# Mutations in a minibinder against RNF19B-like

The target is E3 ubiquitin-protein ligase RNF19B-like from Cypriniformes, possibly a single domain of it.

Target sequence: MSETMKKFTPRDKGIKLVSKPNDFDKYDDEPDVLRAVLSCGHITDPETLTNCCQTQLDRGQTEFKCPVCEETWPYDEVRKLAKLTLDEKSSFEEKLGTNTVKNLVDFRVVSTFLPCRSNKH

Starting minibinder: SDEELLKELKKVKHILKYINSKNIIKQFFIALLEILEIFLDNDEDDDDEDYEIKFEIIKLRNKILEKNPDYIPEEDKKELVELIDKVKKKQ

The two are predicted to dock like this:
Amino acid sequence: MSETMKKFTPRDKGIKLVSKPNDFDKYDDEPDVLRAVLSCGHITDPETLTNCCQTQLDRGQTEFKCPVCEETWPYDEVRKLAKLTLDEKSSFEEKLGTNTVKNLVDFRVVSTFLPCRSNKH
Amino acid sequence: SDEELLKELKKVKHILKYINSKNIIKQFFIALLEILEIFLDNDEDDDDEDYEIKFEIIKLRNKILEKNPDYIPEEDKKELVELIDKVKKKQ
Repeated sequence: MSETMKKFTPRDKGIKLVSKPNDFDKYDDEPDVLRAVLSCGHITDPETLTNCCQTQLDRGQTEFKCPVCEETWPYDEVRKLAKLTLDEKSSFEEKLGTNTVKNLVDFRVVSTFLPCRSNKH
Repeated sequence: SDEELLKELKKVKHILKYINSKNIIKQFFIALLEILEIFLDNDEDDDDEDYEIKFEIIKLRNKILEKNPDYIPEEDKKELVELIDKVKKKQ
């Protein structure tokens, strides 16, 4: 069985599709392959974007950044352009939540020297 | 810093509608409400509006703790977004 990879077709609506080389995978330059233009202007395919964003989540990030230009990709964009499956959406959203809680807790720890709520009378 | 907190709050607003995991949702909501309260406490200008916002934060936190929900209703997420915006506006 061949590996099943997420791909764009002309049926993918609401996405700016082009037939240009992938900006994130130098080996992915086949003509006539549809690829998406990200909000930052770079060109990607669903699997490359999925893997890139998964790596960023695994590093504990709470936002997605383009590795070339450092522009932020909104999660709404990532969901659509990476063609996240139901399982991938569940996993990404859980990691986003976990990473966000950790960041908020870490920020609170830096601010832990707030006065104790005790009766000081 | 306040600038770093405002950036984190902006990120949170973008993803809040997607945070639905049973294991995370309560912790996330409580942690966020605590950060908003800390933000207000770090504002040296304690006025009546700050007190009102803190009261709203406490009410929402107690509501979530009392329900012990597997999910957060959209009404409560909307209220949290409004609290985030009020805290940001104080800066």

All structures and binding effects described here are computed predictions, with no measurement behind them.

Mutant 1. K11→Y with S21→T gives a large predicted loss. In the starting design, binder K11 lies against target E63, and S21, in a loop, rests on target E94. The mutant cannot be placed reliably on the target, so its contacts are unknown. Removing a positive charge near E63 or adding a branched side chain to the loop could each contribute. The starting design remains the incumbent.

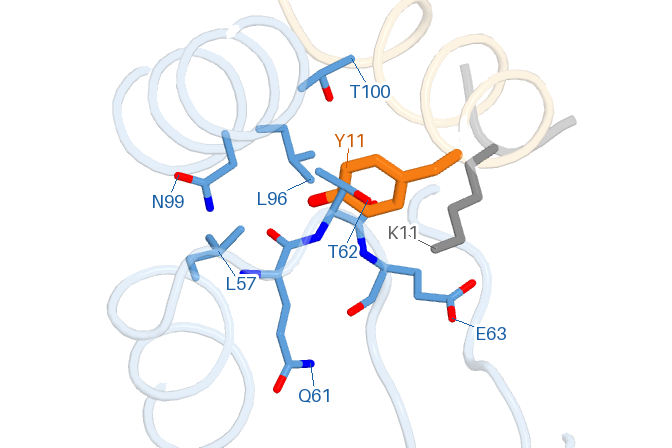
K11→Y, with the mutant laid onto the earlier design's pose, showing the old side chain in gray, the new one in orange and target residues including T62, E63 and L96 in blue. Here and below, any dashes link polar atoms that lie close in one sampled model; only those that persist from model to model count as bonds in the text.

Mutant 2. V12→A with H14→Y is predicted to improve binding. Both sit in the binder's first helix. Position 12 only grazes target T100, as valine or alanine. H14 has no consistent partner, whereas Y14 lies against target Y75 and hydrogen-bonds to the backbone of Y75 and D76. Elsewhere, binder I24 reaches target V101 and binder F28 reaches G97, while binder Y18 loses its packing with D76. The longer reach of tyrosine is a plausible source of the gain, though neither mutation is tested alone. Both carry forward in the new incumbent.

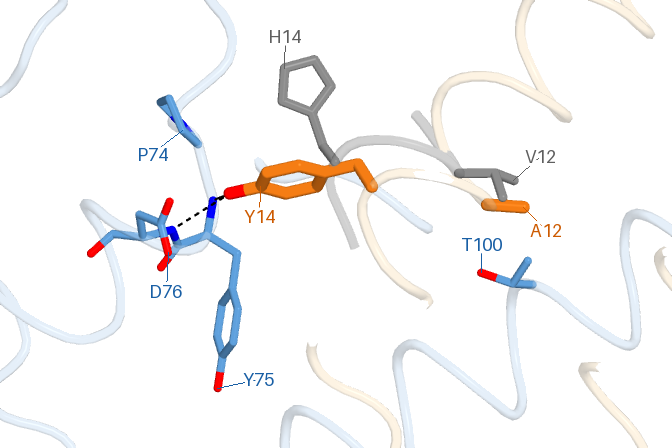
H14→Y and V12→A with target P74, Y75, D76 and T100.

Mutant 3. With E8→P and E44→L, predicted affinity is far lower. Binder E8, in the first helix, hydrogen-bonds to target N103 in the incumbent, while E44 sits in a loop with no regular target partner. No dependable binding mode emerges for the mutant. Proline cannot make that side-chain bond and also lacks the backbone NH that a helix uses, making it the likelier cause. The incumbent stays.

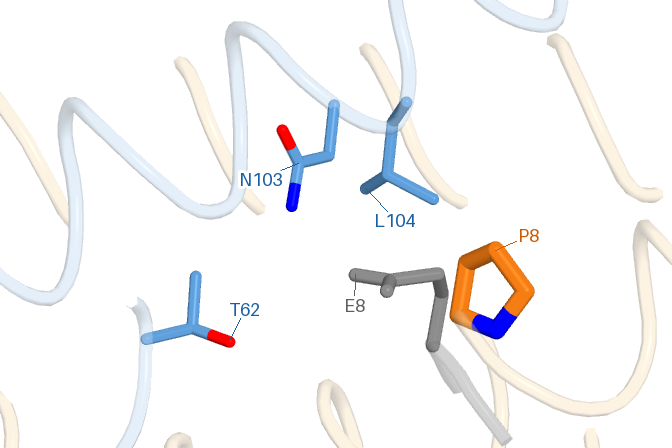
E8→P beside target T62, N103 and L104.

Mutant 4. L5→E with K11→R is predicted to bind much worse, and both are dropped. In the incumbent's first helix, L5 rests against target F107 and K11 against target E63. The mutant's placement is too uncertain to read contacts from. Arginine preserves the charge at 11, whereas glutamate brings a charge to an aromatic surface that had a hydrophobic partner. That points toward L5→E without excluding an effect of the bulkier arginine.

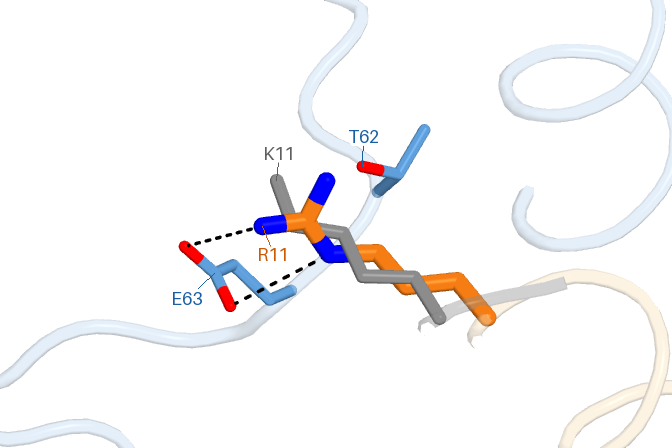
K11→R beside target T62 and E63.

Mutant 5. Y18→F alone yields a predicted gain. Binder Y18, in the first helix, lies among target Y75, R79 and E93 and hydrogen-bonds to D76. F18 gives up that bond but keeps the other contacts and also packs with D76. The hydroxyl is evidently dispensable. Despite the charged neighbors, a nonpolar side chain may suit this site because it can cover the Y75 ring and the carbon portions of the others without stripping water from a polar group of its own. F18 joins the incumbent.

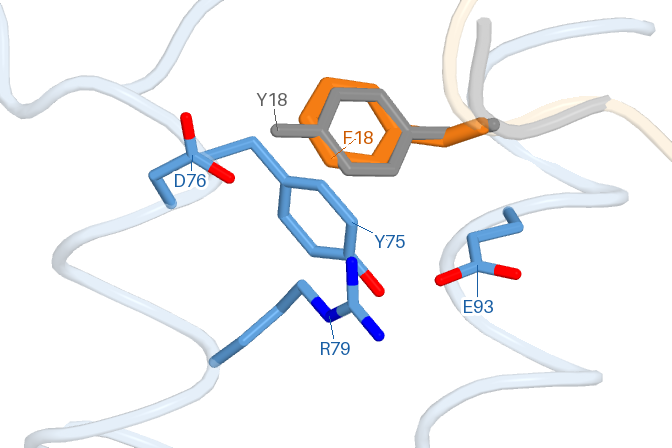
Y18→F among target Y75, D76, R79 and E93.

Mutant 6. A12→L with E34→D is predicted to diminish binding sharply. Binder L12 makes fuller contact with target T100 than alanine does. In the second helix, however, E34 lies along target R108 and forms a salt bridge with it, while the shorter D34 hardly reaches it. Binder L32 also loses target L104, and binder I35 loses R108. The charge at 34 is unchanged, so reach may be what matters there, although the added bulk at 12 could also be displacing the second helix. Neither mutation is kept.

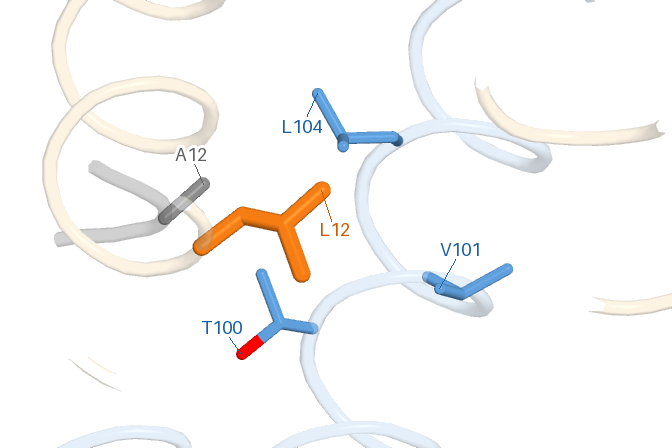
A12→L beside target T100, V101 and L104.

Mutant 7. A large predicted loss follows I15→T with I24→H. In the incumbent, I15 in the first helix meets target L96, and I24 in the loop covers target G97, T98 and V101. The mutant has no well-defined position on the target. Both mutations make a hydrophobic contact residue more polar, which probably suits this largely nonpolar stretch of target helix poorly. Their effects cannot be separated, and the incumbent stands.

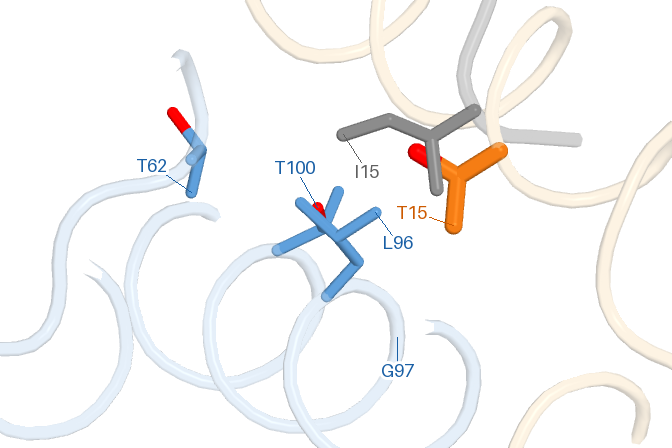
I15→T near target T62, L96, G97 and T100.

Mutant 8. K11→N leaves predicted affinity about the same. In the incumbent, binder K11 hydrogen-bonds to target T62 and lies against E63. N11 gives up E63 but bonds to T62, including its backbone. A positive charge therefore seems unnecessary beside this target loop, where a small polar side chain does about as well. The incumbent keeps K11.

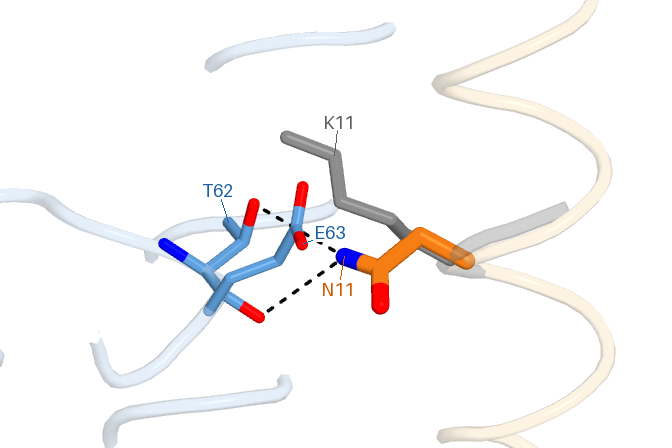
K11→N beside target T62 and E63.

Mutant 9. E8→R with N42→V is predicted to impair binding severely. Binder E8 now only brushes target N103 and L104, whereas R8 hydrogen-bonds to the N103 backbone and lies against F107. In the second helix, N42 has a marginal contact with target S118 that V42 lacks. Binder I19 gains target G97, and binder F39 gains F107. These mostly added contacts do not explain the loss, and the pair is set aside.

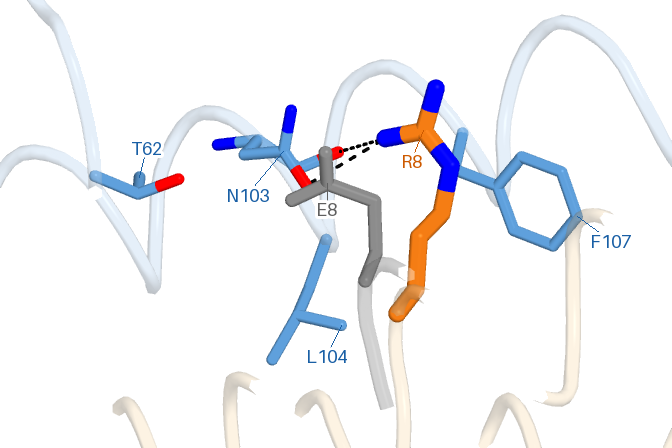
E8→R near target T62, N103, L104 and F107.

Mutant 10. Predicted affinity is much lower with I15→Q and A31→V. Binder I15 contacts target L96, but Q15 turns to T100, lying against it and hydrogen-bonding both to it and to the T62 backbone. In the second helix, V31 keeps alanine's contact with target L104 and adds V105. Binder I19 gains target G97 and binder F28 gains L104, while binder Y14 loses its packing with Y75. The new hydrogen bonds may not repay the lost hydrophobic contact at 15, or valine may crowd position 31. The incumbent is unchanged.

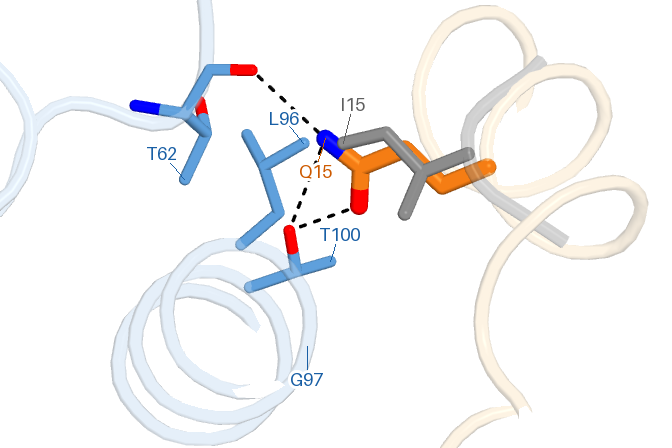
I15→Q near target T62, L96, G97 and T100.

Mutant 11. A31→Y with E34→Q brings a large predicted loss. Binder A31 touches target L104, and Y31 spreads over V101, L104 and V105. Neutral Q34 loses the salt bridge to target R108 and scarcely meets it. Meanwhile, binder K11 trades its hydrogen bond to target T62 for a salt bridge with E63. As in mutant 6, weaker contact with R108 accompanies the loss, and as in mutant 10, so does a larger residue at 31. Either could be responsible, and neither mutation carries forward.

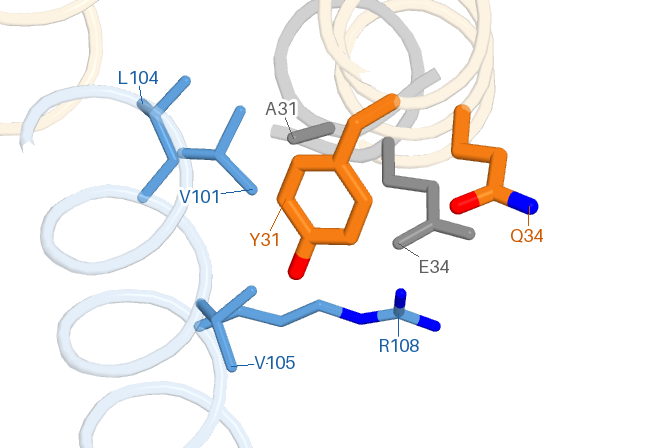
A31→Y and E34→Q with target V101, L104, V105 and R108.

Mutant 12. I15→L with N42→V is predicted to boost binding. Binder L15 keeps isoleucine's contact with target L96, V42 gives up the faint contact with target S118, and binder I19 gains target G97. Unlike threonine or glutamine, leucine keeps position 15 hydrophobic, and it generally favors a helix more than isoleucine does. The contacts change too little to establish a cause, however, and neither mutation is isolated. The presence of V42 here does suggest that E8→R drives the loss in mutant 9. This mutant becomes the incumbent, with both L15 and V42.

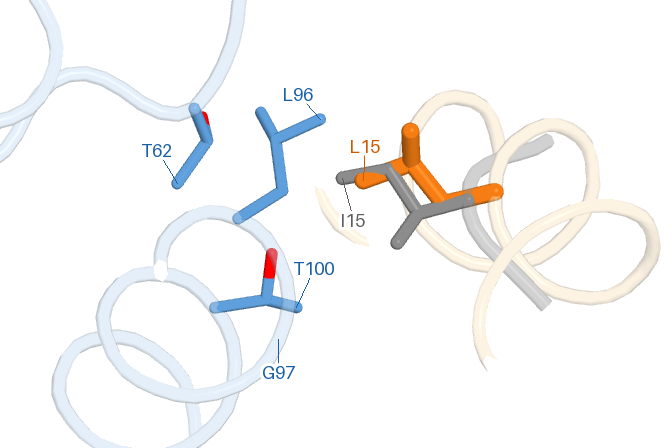
I15→L near target T62, L96, G97 and T100.

Mutant 13. F28→W with E44→V is predicted to bind far worse. Binder F28, in the second helix, lies across target G97, T100 and V101. W28 retains T100 and V101 but loses G97, and binder N23 loses its hydrogen bond to target E94. Position 44 has no lasting target contact in either form. Glycine's lack of a side chain leaves a shallow hollow on the target helix, which may fit a phenyl ring better than the larger indole. The incumbent stays.

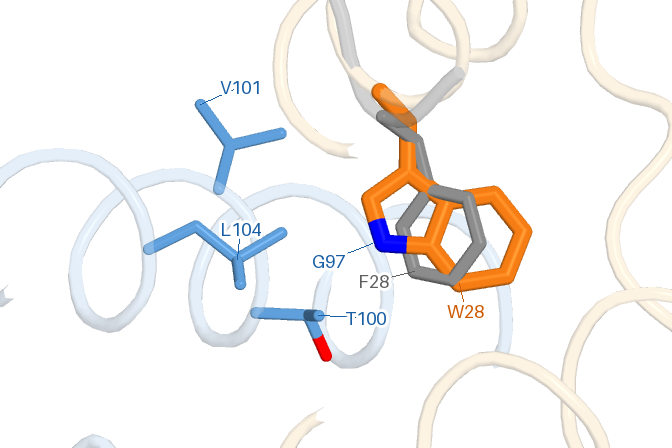
F28→W beside target G97, T100, V101 and L104.

Mutant 14. F28→M by itself causes a large predicted loss. Binder M28 holds on to target V101 but no longer meets G97 or T100. The binder's loop loosens too, with N23 losing its hydrogen bond to target E94 and I24 losing V101. Hydrophobicity alone appears insufficient at 28: the flat ring of phenylalanine probably both fills the site and supports the neighboring loop. F28 is retained.

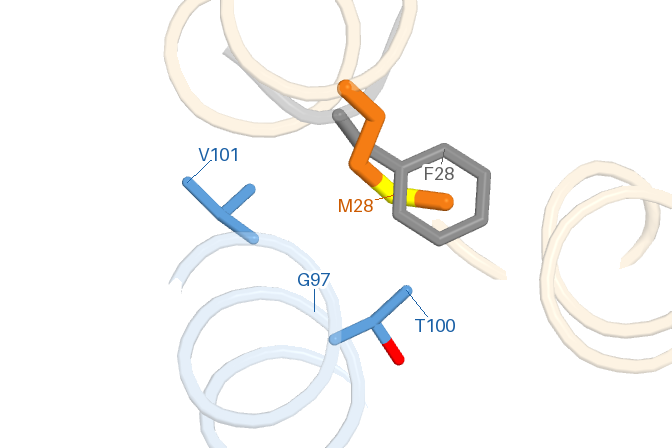
F28→M beside target G97, T100 and V101.

Mutant 15. Combining F28→Y and L32→D is predicted to diminish binding greatly. In the incumbent, binder F28 covers target G97, T100 and V101, and L32, a helical turn later, meets L104. The mutant's binding mode is unresolved. Placing a hydroxyl and a carboxylate against this hydrophobic face is likely costly, and aspartate also favors helices less than leucine does. The pairing leaves the effect of tyrosine alone unknown, and both are dropped.

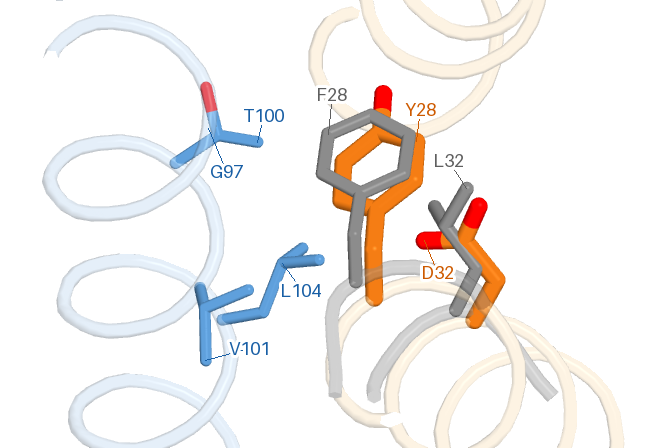
F28→Y and L32→D with target G97, T100, V101 and L104.

Mutant 16. With F18→L and E44→T, predicted affinity is essentially unchanged. Binder L18 still meets target Y75 and D76, but loses phenylalanine's packing with R79 and E93 and makes a backbone hydrogen bond to R79. T44, like E44, has no regular target partner. The binder shifts on the target: its E4 reaches F107, and its E8 lies against T62 and hydrogen-bonds to it. In exchange, binder Y14 loses its bond to the target D76 backbone, binder I19 loses G97, and binder N23 loses its bond to E94. These changes may offset one another, suggesting that position 18 can do without a ring. The incumbent stands.

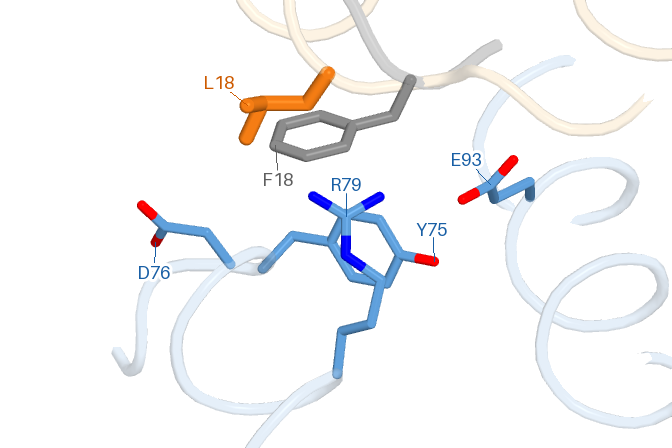
F18→L among target Y75, D76, R79 and E93.

The best design overall is mutant 12, which carries V12→A, H14→Y, I15→L, Y18→F and N42→V. It is predicted to bind far better than the starting design, and its interface is modelled with confidence.

Final minibinder: SDEELLKELKKAKYLLKFINSKNIIKQFFIALLEILEIFLDVDEDDDDEDYEIKFEIIKLRNKILEKNPDYIPEEDKKELVELIDKVKKKQ

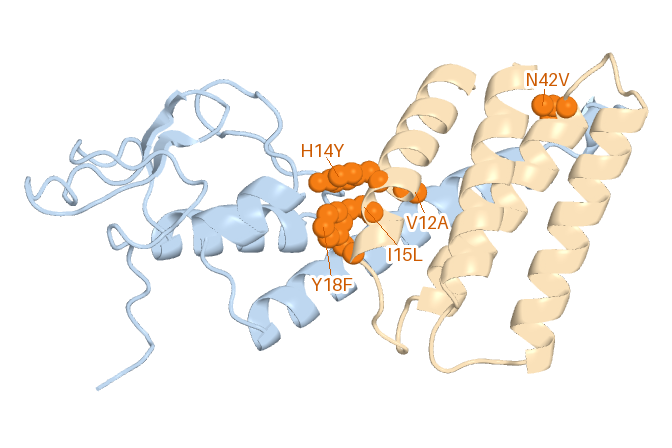
The whole final complex, with the target in pale blue, the binder in pale orange and the side chains that differ from the start as orange spheres.

For this target, the predictions favor a binder that covers the helical face from L96 to F107 with well-fitted hydrophobic side chains. Binder F28 over target G97, T100 and V101 has the clearest support, since methionine alone brings a large predicted loss and the mutants with tryptophan or tyrosine also fare poorly. Around it, binder L15 meets L96, I19 and I24 meet G97, A31, L32 and I35 meet L104, and L5 meets F107.

At the edges, the predictions favor a nonpolar residue at binder 18 against target Y75 and D76, with phenylalanine preferred to tyrosine and leucine apparently tolerated. They also favor tyrosine at 14 to reach the backbone of those same target residues, and glutamate at 34 to pair with target R108, which binder I35 and I38 also flank. Binder N23 bonds to target E94, and either lysine or asparagine at 11 can bond to target T62.

The changes to avoid are inferred mostly from paired mutations: polar or charged residues at binder 5, 15, 24 and 32, proline or arginine at 8, larger residues at 12 and 31, and a shorter or neutral residue at 34. Extra contacts alone do not ensure a predicted gain, and the favored designs preserve the hydrophobic fit while making their polar bonds around its rim.